Mutating a minibinder against an IS5 family transposase

The starting design is a 67-residue minibinder that lays its second and third helices across the strands of an IS5 family transposase from Enterobacteriaceae. All structures and outcomes here are computed, and none has been measured in a laboratory.

Target sequence: KSVNVSFKTSTRGEIAHLVIDSTGLKVFGEGERKVRKHGKERRRIWRKLHLAVDSNTHEVVCADLSLNNVTDSEAFPGLIRQTHRKIRAAAADGACDTRLCHDELRRKKISALIPPRKGAGYWPGEYADRNRAVANQRL

Starting binder: DLIEKTLKELKKKYGFSETIFKFLKRLSKEVLKFQKNLSKKEIKEAIKDLVIQILSIFKEMLGIYIQ

The predicted pose of the binder on its target:
């Protein structure tokens, strides 16, 4: 379902702030099927590019090029695992406010900088830090 | 060769760093594997389009203008 594109950085040591985000990526070219009305039309192939970037150095730490149907939260744990360096904090938008993402960060003792969604509820279990963020949003 | 030449021209135009240049070079190679029978002009256009998309996401992710 996805094509991993691994990138290695020249920097070493702890990553203070890793930012994870995704974008749709249009790829021009002739696929196996063409849209060919009145000229040279190229079939656009949509992919998602999932990036993990060190916000201090601006280096791409790792990336994953997936099909459209891979969600941001589904790609998130793999990007964390592909980062073989220690990470102090990881930031992402609310699309990654999922148990899957928070579980991966907790397992690796990484601070989660993921905003809860509006109207987010509390989660039973080991989500105290996340639930505290939910409570703070309600103030 | 064509990828590198094109990216060097774009680096001067948009002013992005050597670190970003190396990333774009590797990404361009991977992306172009999904495309077949492109002319040199089409390859240059595909790379330019890719660069614009990547610089846009970097700006949003980092809150920084990349020159």
């Amino acid at each position: 379902k996805s094509v991993n594109v691994s990138f290695k950085t020249s920097t070493r040591g702890e990553i203070a702030h890793l930012v994870i985000d995704s974008t749709g990526l249009k790829v021009f070219g002739e696929g196996e099927r063409k849209v060919r009305k009145h000229g040279k039309e190229r079939r656009r192939i949509w992919r998602k590019l999932h990036l993990a970037v060190d916000s201090n150095t601006h280096e791409v730490v790792c990336a994953d090029l997936s099909l459209n149907n891979v969600t941001d939260s589904e790609a998130f744990p793999g990007l964390i695992r592909q980062t073989h360096r220690k990470i102090r904090a990881a930031a992402a938008d609310g699309a990654c406010d999922t148990r899957l993402c928070h579980d991966e960060l907790r397992r690796k003792k990484i601070s989660a900088l993921i905003p809860p969604r509006k109207g987010a509820g509390y989660w039973p279990g080991e989500y105290a830090d996340r639930n505290r963020a939910v409570a703070n949003q309600r103030l | 060769d064509l990828i590198e030449k094109t990216l060097k021209e774009l680096k001067k135009k948009y002013g992005f760093s050597e670190t970003i240049f190396k990333f774009l070079k590797r990404l361009s190679k991977e992306v172009l594997k999904f495309q077949k029978n492109l002319s040199k002009k089409e390859i240059k256009e595909a790379i330019k389009d890719l660069v614009i998309q990547i610089l846009s996401i970097f700006k949003e992710m980092l809150g920084i203008y990349i020159q």

Binder Phe23 and Phe58 rest on a hydrophobic patch around target Leu51 and Val60. Binder Met61 and Leu62 cover target Val53, while the loop between the two helices meets target Val27, Phe28 and Gly29. Each variant is made from the running best and compared with it, and mutations always name binder residues.

1. The mutation p.Glu30Arg reverses the charge of a helix 2 residue that has no lasting target contact. Predicted binding is essentially unchanged, and the starting design remains the running best. The arginine hydrogen-bonds to the backbone of target Asn4 and touches Val5, perhaps gaining only enough to pay for ordering a flexible side chain.

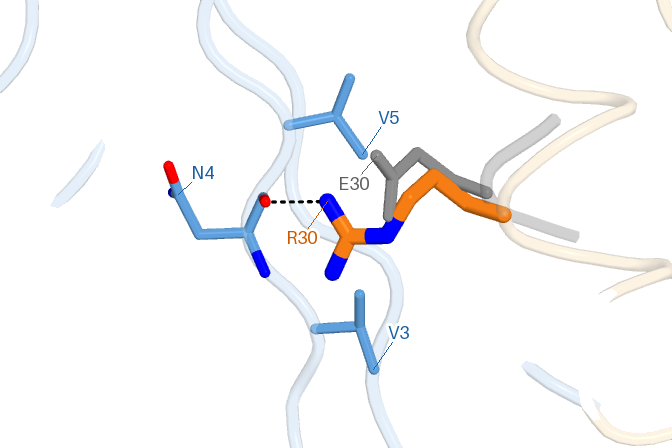
The site of p.Glu30Arg, with the old side chain gray, the new one orange, and target Val3, Asn4 and Val5 blue. Each close-up shows one of several predicted models, with close polar atoms joined by dashes; only those that persist from model to model count as bonds in the text.

2. In the loop, p.Gln35Asp replaces a glutamine that lies along target Val27, Phe28 and Gly29 and hydrogen-bonds to the Phe28 backbone. Computed binding goes up, and this variant becomes the running best. The aspartate forms a salt bridge with target Arg42. That pairing may help, or a shorter side chain may simply suit the loop.

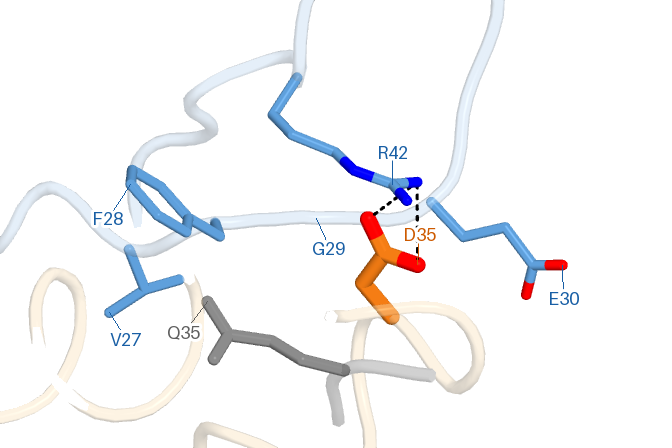
The site of p.Gln35Asp, with target Val27, Phe28, Gly29 and Arg42.

3. The pair p.Phe23Arg + p.Leu62Gly replaces a ring touching target Phe7, Leu51 and Val60, and a leucine touching target Ser55 and His58. The predicted loss is large, and both are dropped. The binder can no longer be placed reliably. Burying a charge and putting glycine in a helix are both plausible causes, which this variant cannot separate.

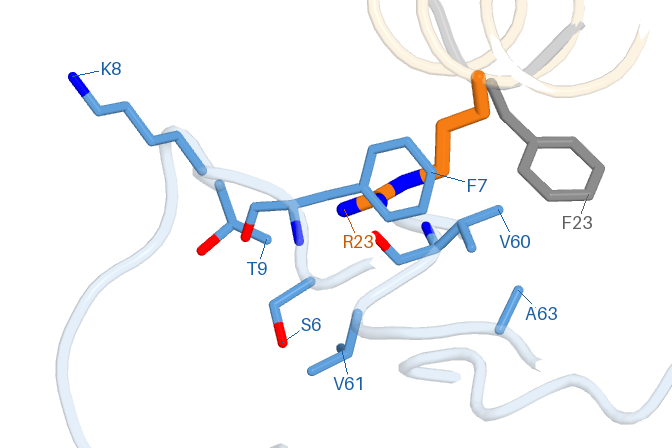
The p.Phe23Arg site, laid onto the earlier design's pose, with target Phe7, Val60 and Ala63.

4. Next, p.Asn37Gln lengthens a loop residue with no steady partner on the target. Predicted binding is weaker, so asparagine stays. The glutamine only grazes target Arg33, and binder Phe34 loses contact with target Leu65. The local contacts offer no clear explanation.

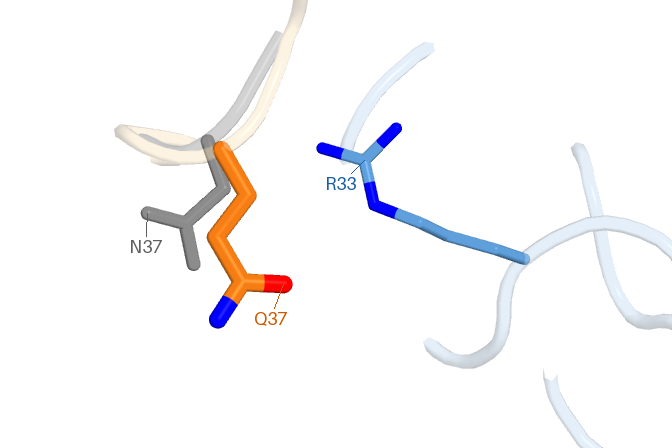
The p.Asn37Gln site and target Arg33, with the old binder laid onto the new pose.

5. In helix 2, p.Thr19Asn replaces a threonine resting against target Glu59. The variant is predicted to bind much more tightly and becomes the running best. Asparagine keeps that contact and hydrogen-bonds to the backbone of target Val60. Binder Lys22 now reaches target Phe7, and binder Arg26 reaches target Asn4 and Ser6, suggesting that the amide anchors this stretch of helix.

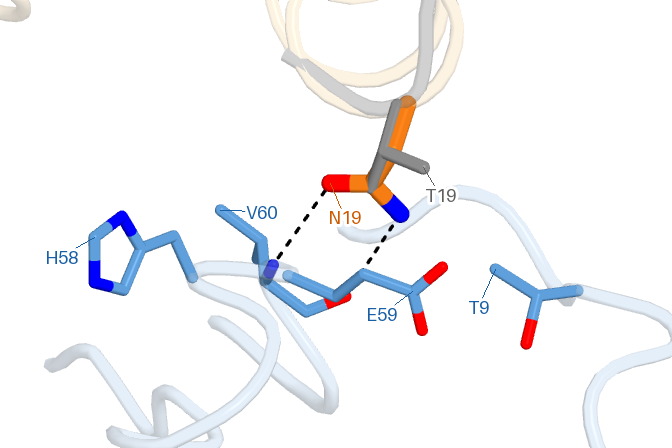
The site of p.Thr19Asn, with target His58, Glu59 and Val60.

6. The pair p.Leu27Tyr + p.Ile57Arg changes residues touching target Val5 and Thr23, respectively. Computed binding goes down sharply, and neither is kept. The tyrosine hydrogen-bonds to the target backbone at Val3 and Ala63, and the arginine at Gly24, but the binder shifts and its Asn19 anchor is lost. The bulky tyrosine may force this movement, although either mutation could contribute.

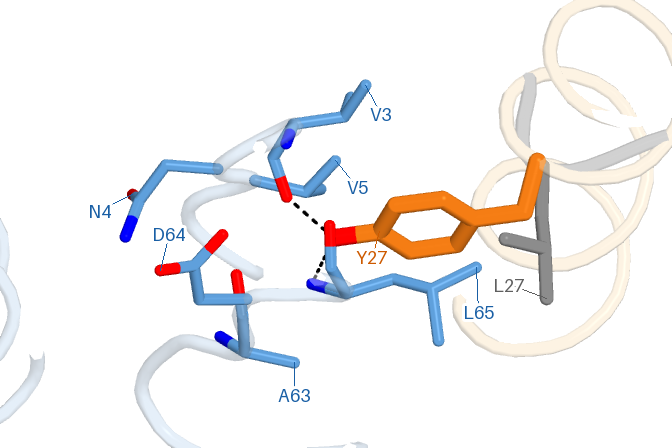
The p.Leu27Tyr site and target Val3, Val5, Ala63 and Leu65, with the old binder laid onto the new pose.

7. With p.Phe23Val, a small branched side chain replaces the ring now contacting target Leu49, Leu51, Val60 and Ala63. Predicted binding is far weaker, so phenylalanine stays. Valine touches only target Phe7 and Val60, and binder Lys22 and Arg26 lose contacts. Hydrophobic character alone seems insufficient without the size to span this patch.

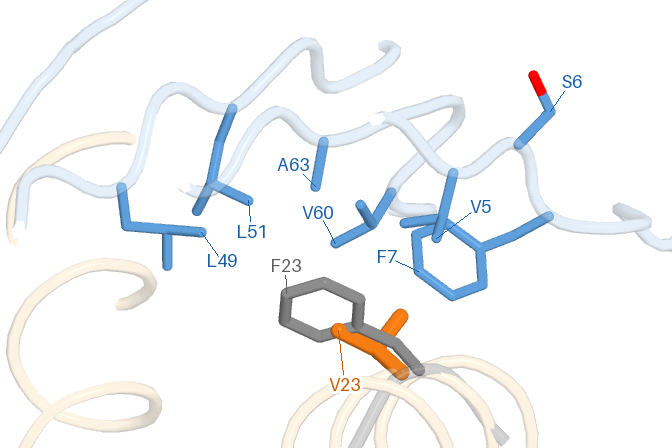
The site of p.Phe23Val, with target Phe7, Leu49, Leu51, Val60 and Ala63.

8. In helix 3, p.Ile57Lys + p.Leu62Phe alters residues touching target Thr23 and His58, respectively. The result is a predicted gain, and both enter the running best. The lysine retains target Thr23, forms a salt bridge with Asp21 and hydrogen-bonds to the Ser22 backbone. The phenylalanine covers target Val53, Ser55 and His58. Charge pairing, broader packing or both may be responsible.

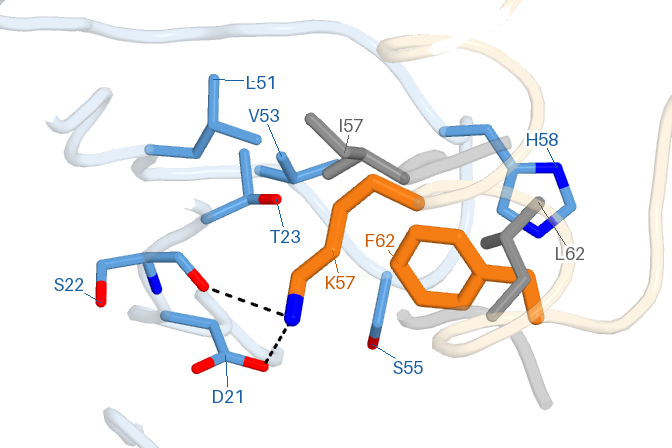
The sites of p.Ile57Lys + p.Leu62Phe, with target Asp21, Ser22, Thr23, Val53 and His58.

9. The mutation p.Asp35Asn neutralizes an aspartate that now lies against target Gly29 and the similarly charged target Glu30. Computed binding holds level, and aspartate stays. The asparagine hydrogen-bonds to the backbone of target Gly29. Negative charge thus appears dispensable here, and the short length of both side chains may matter more.

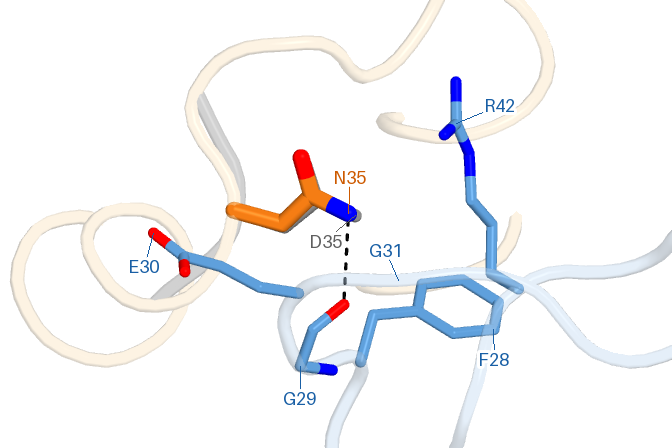
The site of p.Asp35Asn, with target Gly29, Glu30 and Arg42.

10. In helix 2, p.Leu27Val shortens a side chain touching target Val5 and Leu49. The variant is predicted to bind more weakly and is set aside. Valine keeps only the contact with target Val5, suggesting that leucine's extra reach toward the hydrophobic strand surface is useful.

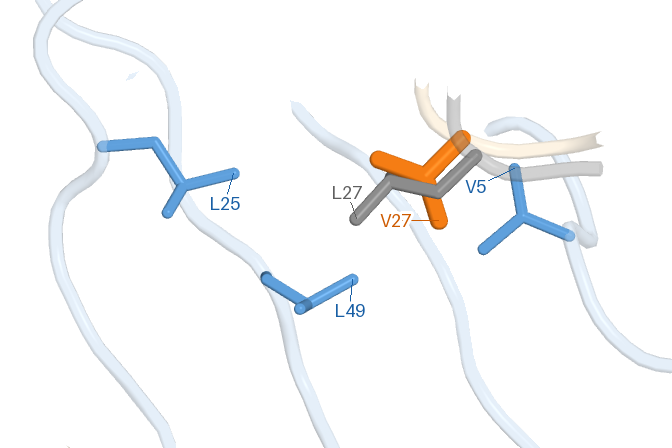
The site of p.Leu27Val, with target Val5, Leu25 and Leu49.

11. One turn along, p.Val31Met lengthens a residue that meets target Val27. Predicted binding is about the same, and valine remains. Methionine spreads over target Leu25, Val27, Arg47 and Leu65, but binder Lys22, Arg26 and Leu27 trade away earlier contacts. These changes may cancel.

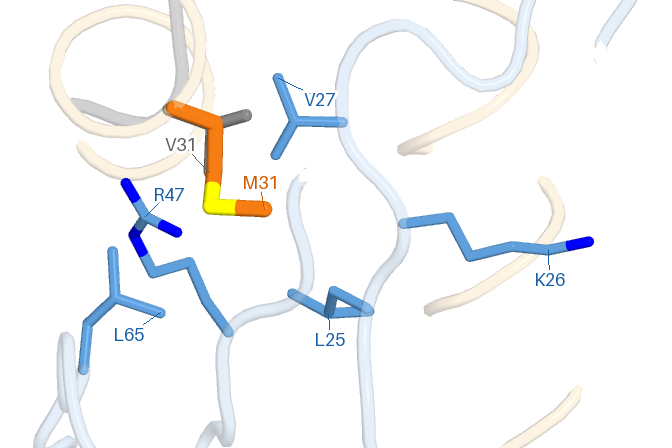
The site of p.Val31Met, with target Leu25, Val27, Arg47 and Leu65.

12. The pair p.Asn37Trp + p.Phe62Asn replaces an asparagine now hydrogen-bonded to target Glu30 and the ring covering target Val53, Ser55 and His58. Computed binding goes down, and the pair is discarded. The tryptophan merely brushes target Glu32, the new asparagine scarcely reaches target His58, and binder Phe34 loses contacts. Either site could account for the loss.

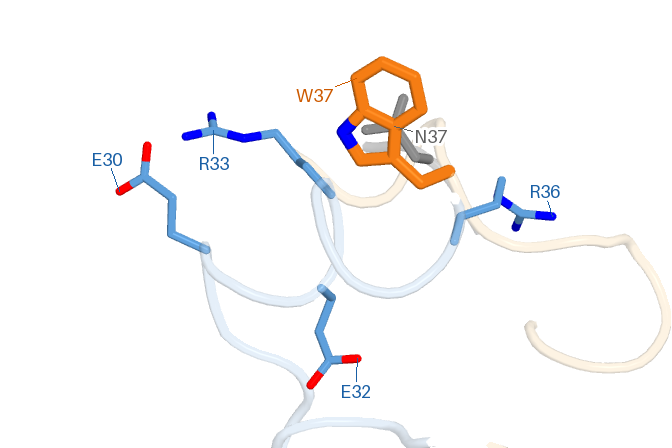
The site of p.Asn37Trp, with target Glu30, Glu32 and Arg33.

13. In helix 3, p.Glu42Asp shortens an acid that forms a salt bridge with target Arg42. There is no appreciable predicted change, so glutamate is retained. Aspartate makes the same bridge, probably because the flexible arginine accommodates either length.

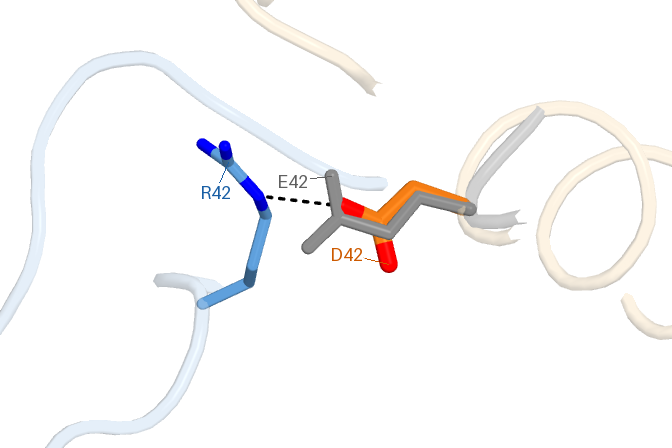
The site of p.Glu42Asp, with target Arg42.

14. The charge reversal p.Arg26Glu replaces an arginine that touches target Val5 and hydrogen-bonds to the Asn4 backbone. Computed binding stays about level, and the running best stands. Glutamate settles against target Ser6 and Phe7 instead, so this position seems to accept alternative contacts and either charge.

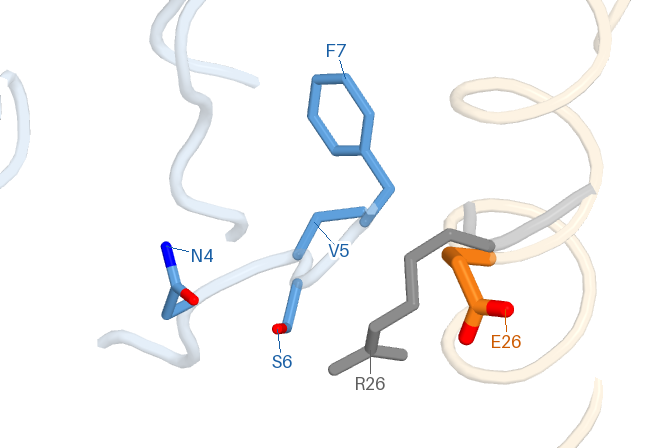
The site of p.Arg26Glu, with target Asn4, Val5, Ser6 and Phe7.

15. With p.Leu27Arg, a charged side chain replaces the leucine lying on target Val5 and Leu49. A large predicted loss follows, and leucine stays. Arginine forms a salt bridge with target Asp64 and hydrogen-bonds to the Leu65 backbone, while the binder shifts and its Asn19 anchor is lost. As in the tyrosine-containing variant, new polar contacts apparently cannot compensate for displacing the helix.

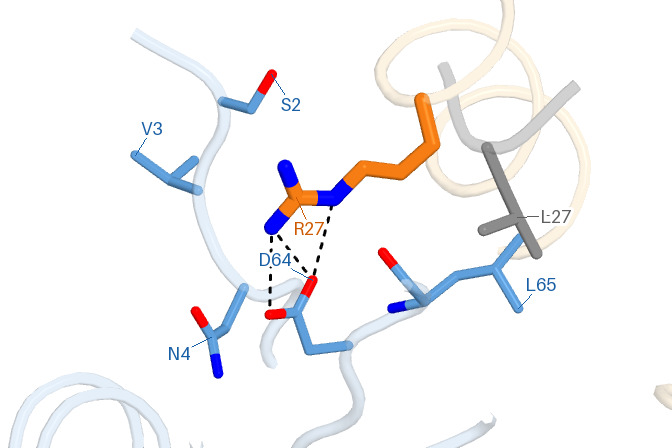
The p.Leu27Arg site and target Asp64 and Leu65, with the old binder laid onto the new pose.

16. The mutation p.Asn19Lys replaces the amide that touches target Phe7 and Glu59 and hydrogen-bonds to the Val60 backbone. Predicted binding is weaker, and asparagine is kept. Lysine contacts only target Glu59, as the original threonine did, which supports the inference that the backbone hydrogen bond matters.

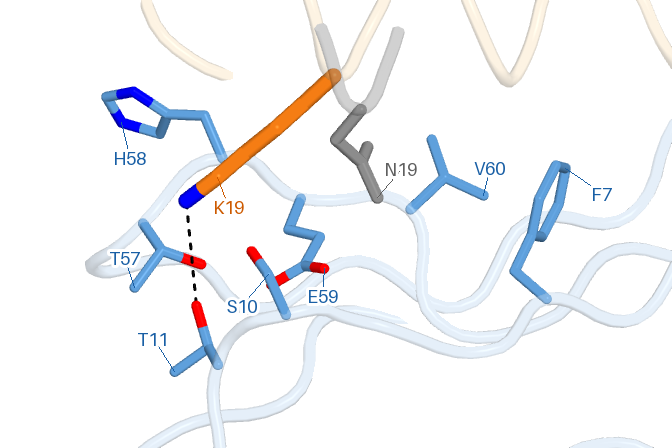
The site of p.Asn19Lys, with target Phe7, Glu59 and Val60.

17. In helix 3, p.Met61His changes a methionine nestled against target Val19 and Val53. The variant is predicted to bind more weakly and is not carried forward. Histidine hydrogen-bonds to target Asp21 but leaves both valines. The polar contact is probably a poor exchange for hydrophobic packing.

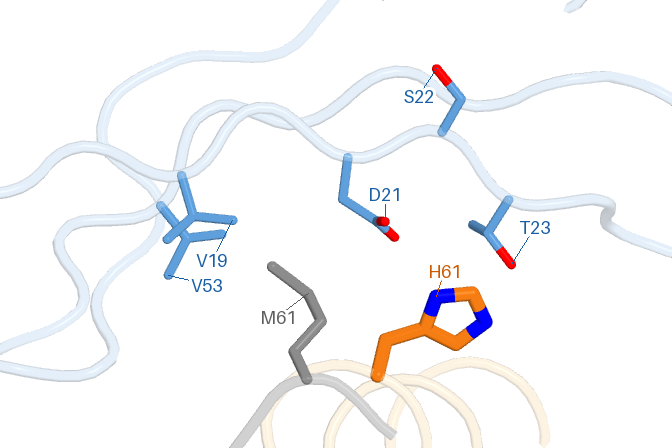
The site of p.Met61His, with target Val19, Asp21 and Val53.

18. The mutation p.Asp49Glu extends an acid paired with target Arg44. Computed binding is much the same, and aspartate stays. Glutamate preserves the salt bridge and also touches target Phe28, an addition that appears to be worth little.

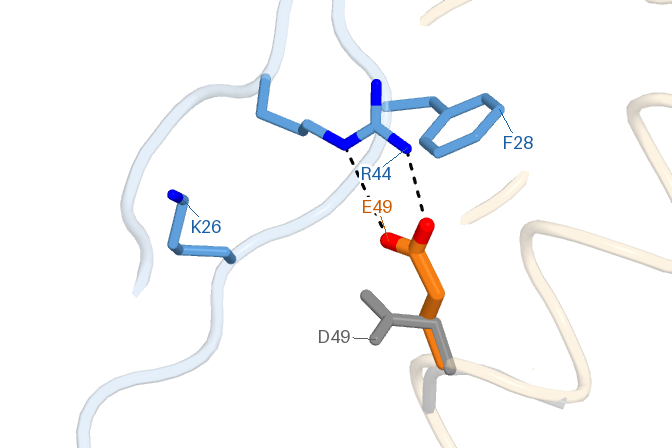
The site of p.Asp49Glu, with target Lys26, Phe28 and Arg44.

19. The pair p.Lys22Leu + p.Phe23Ile replaces a lysine lying against target Phe7 and the ring spanning target Val5, Leu49, Leu51, Val60 and Ala63. Computed binding goes down steeply, and both are rejected. Leucine hardly meets target Phe7, and isoleucine reaches only target Phe7 and Val60. The resemblance to p.Phe23Val points to the missing ring, although the leucine may contribute.

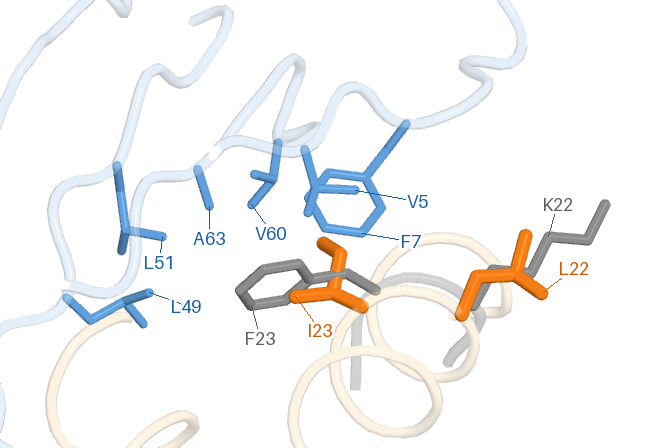
The sites of p.Lys22Leu + p.Phe23Ile, with target Phe7, Leu49, Leu51 and Val60.

The best design overall is variant 8, which carries p.Thr19Asn + p.Gln35Asp + p.Ile57Lys + p.Leu62Phe. It is predicted to bind much more tightly than the starting design, and its interface is modelled with confidence.

Final binder: DLIEKTLKELKKKYGFSENIFKFLKRLSKEVLKFDKNLSKKEIKEAIKDLVIQILSKFKEMFGIYIQ

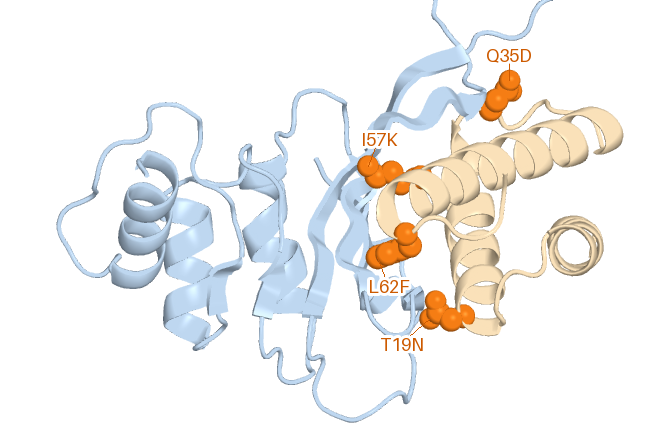
The final complex, with the target pale blue, the binder pale orange and the side chains that differ from the start as orange spheres.

Against this target, the predictions favor a closely fitted hydrophobic center. Binder Phe23 supplies a large ring for the patch around target Leu49, Leu51 and Val60. Binder Leu27 supplies a medium aliphatic side chain for target Val5 and Leu49, and binder Met61 a flexible nonpolar one for target Val19 and Val53.

Around that center, they favor asparagine at binder position 19, where it can hydrogen-bond to the target backbone, and a short aspartate or asparagine at position 35. Binder Lys57 beside target Asp21 and binder Phe62 over target Val53 and His58 are favored as a pair, with their separate contributions unknown. Either acid serves at binder positions 42 and 49, opposite target arginines, and binder positions 26, 30 and 31 tolerate the substitutions tried.

The predictions argue against smaller branched residues at binder position 23, a shorter or a long charged side chain at 27, and histidine at 61. Both variants that enlarge binder Asn37 also show predicted losses. New hydrogen bonds and salt bridges appear to be poor bargains when they cost hydrophobic packing or move helix 2 off its anchor.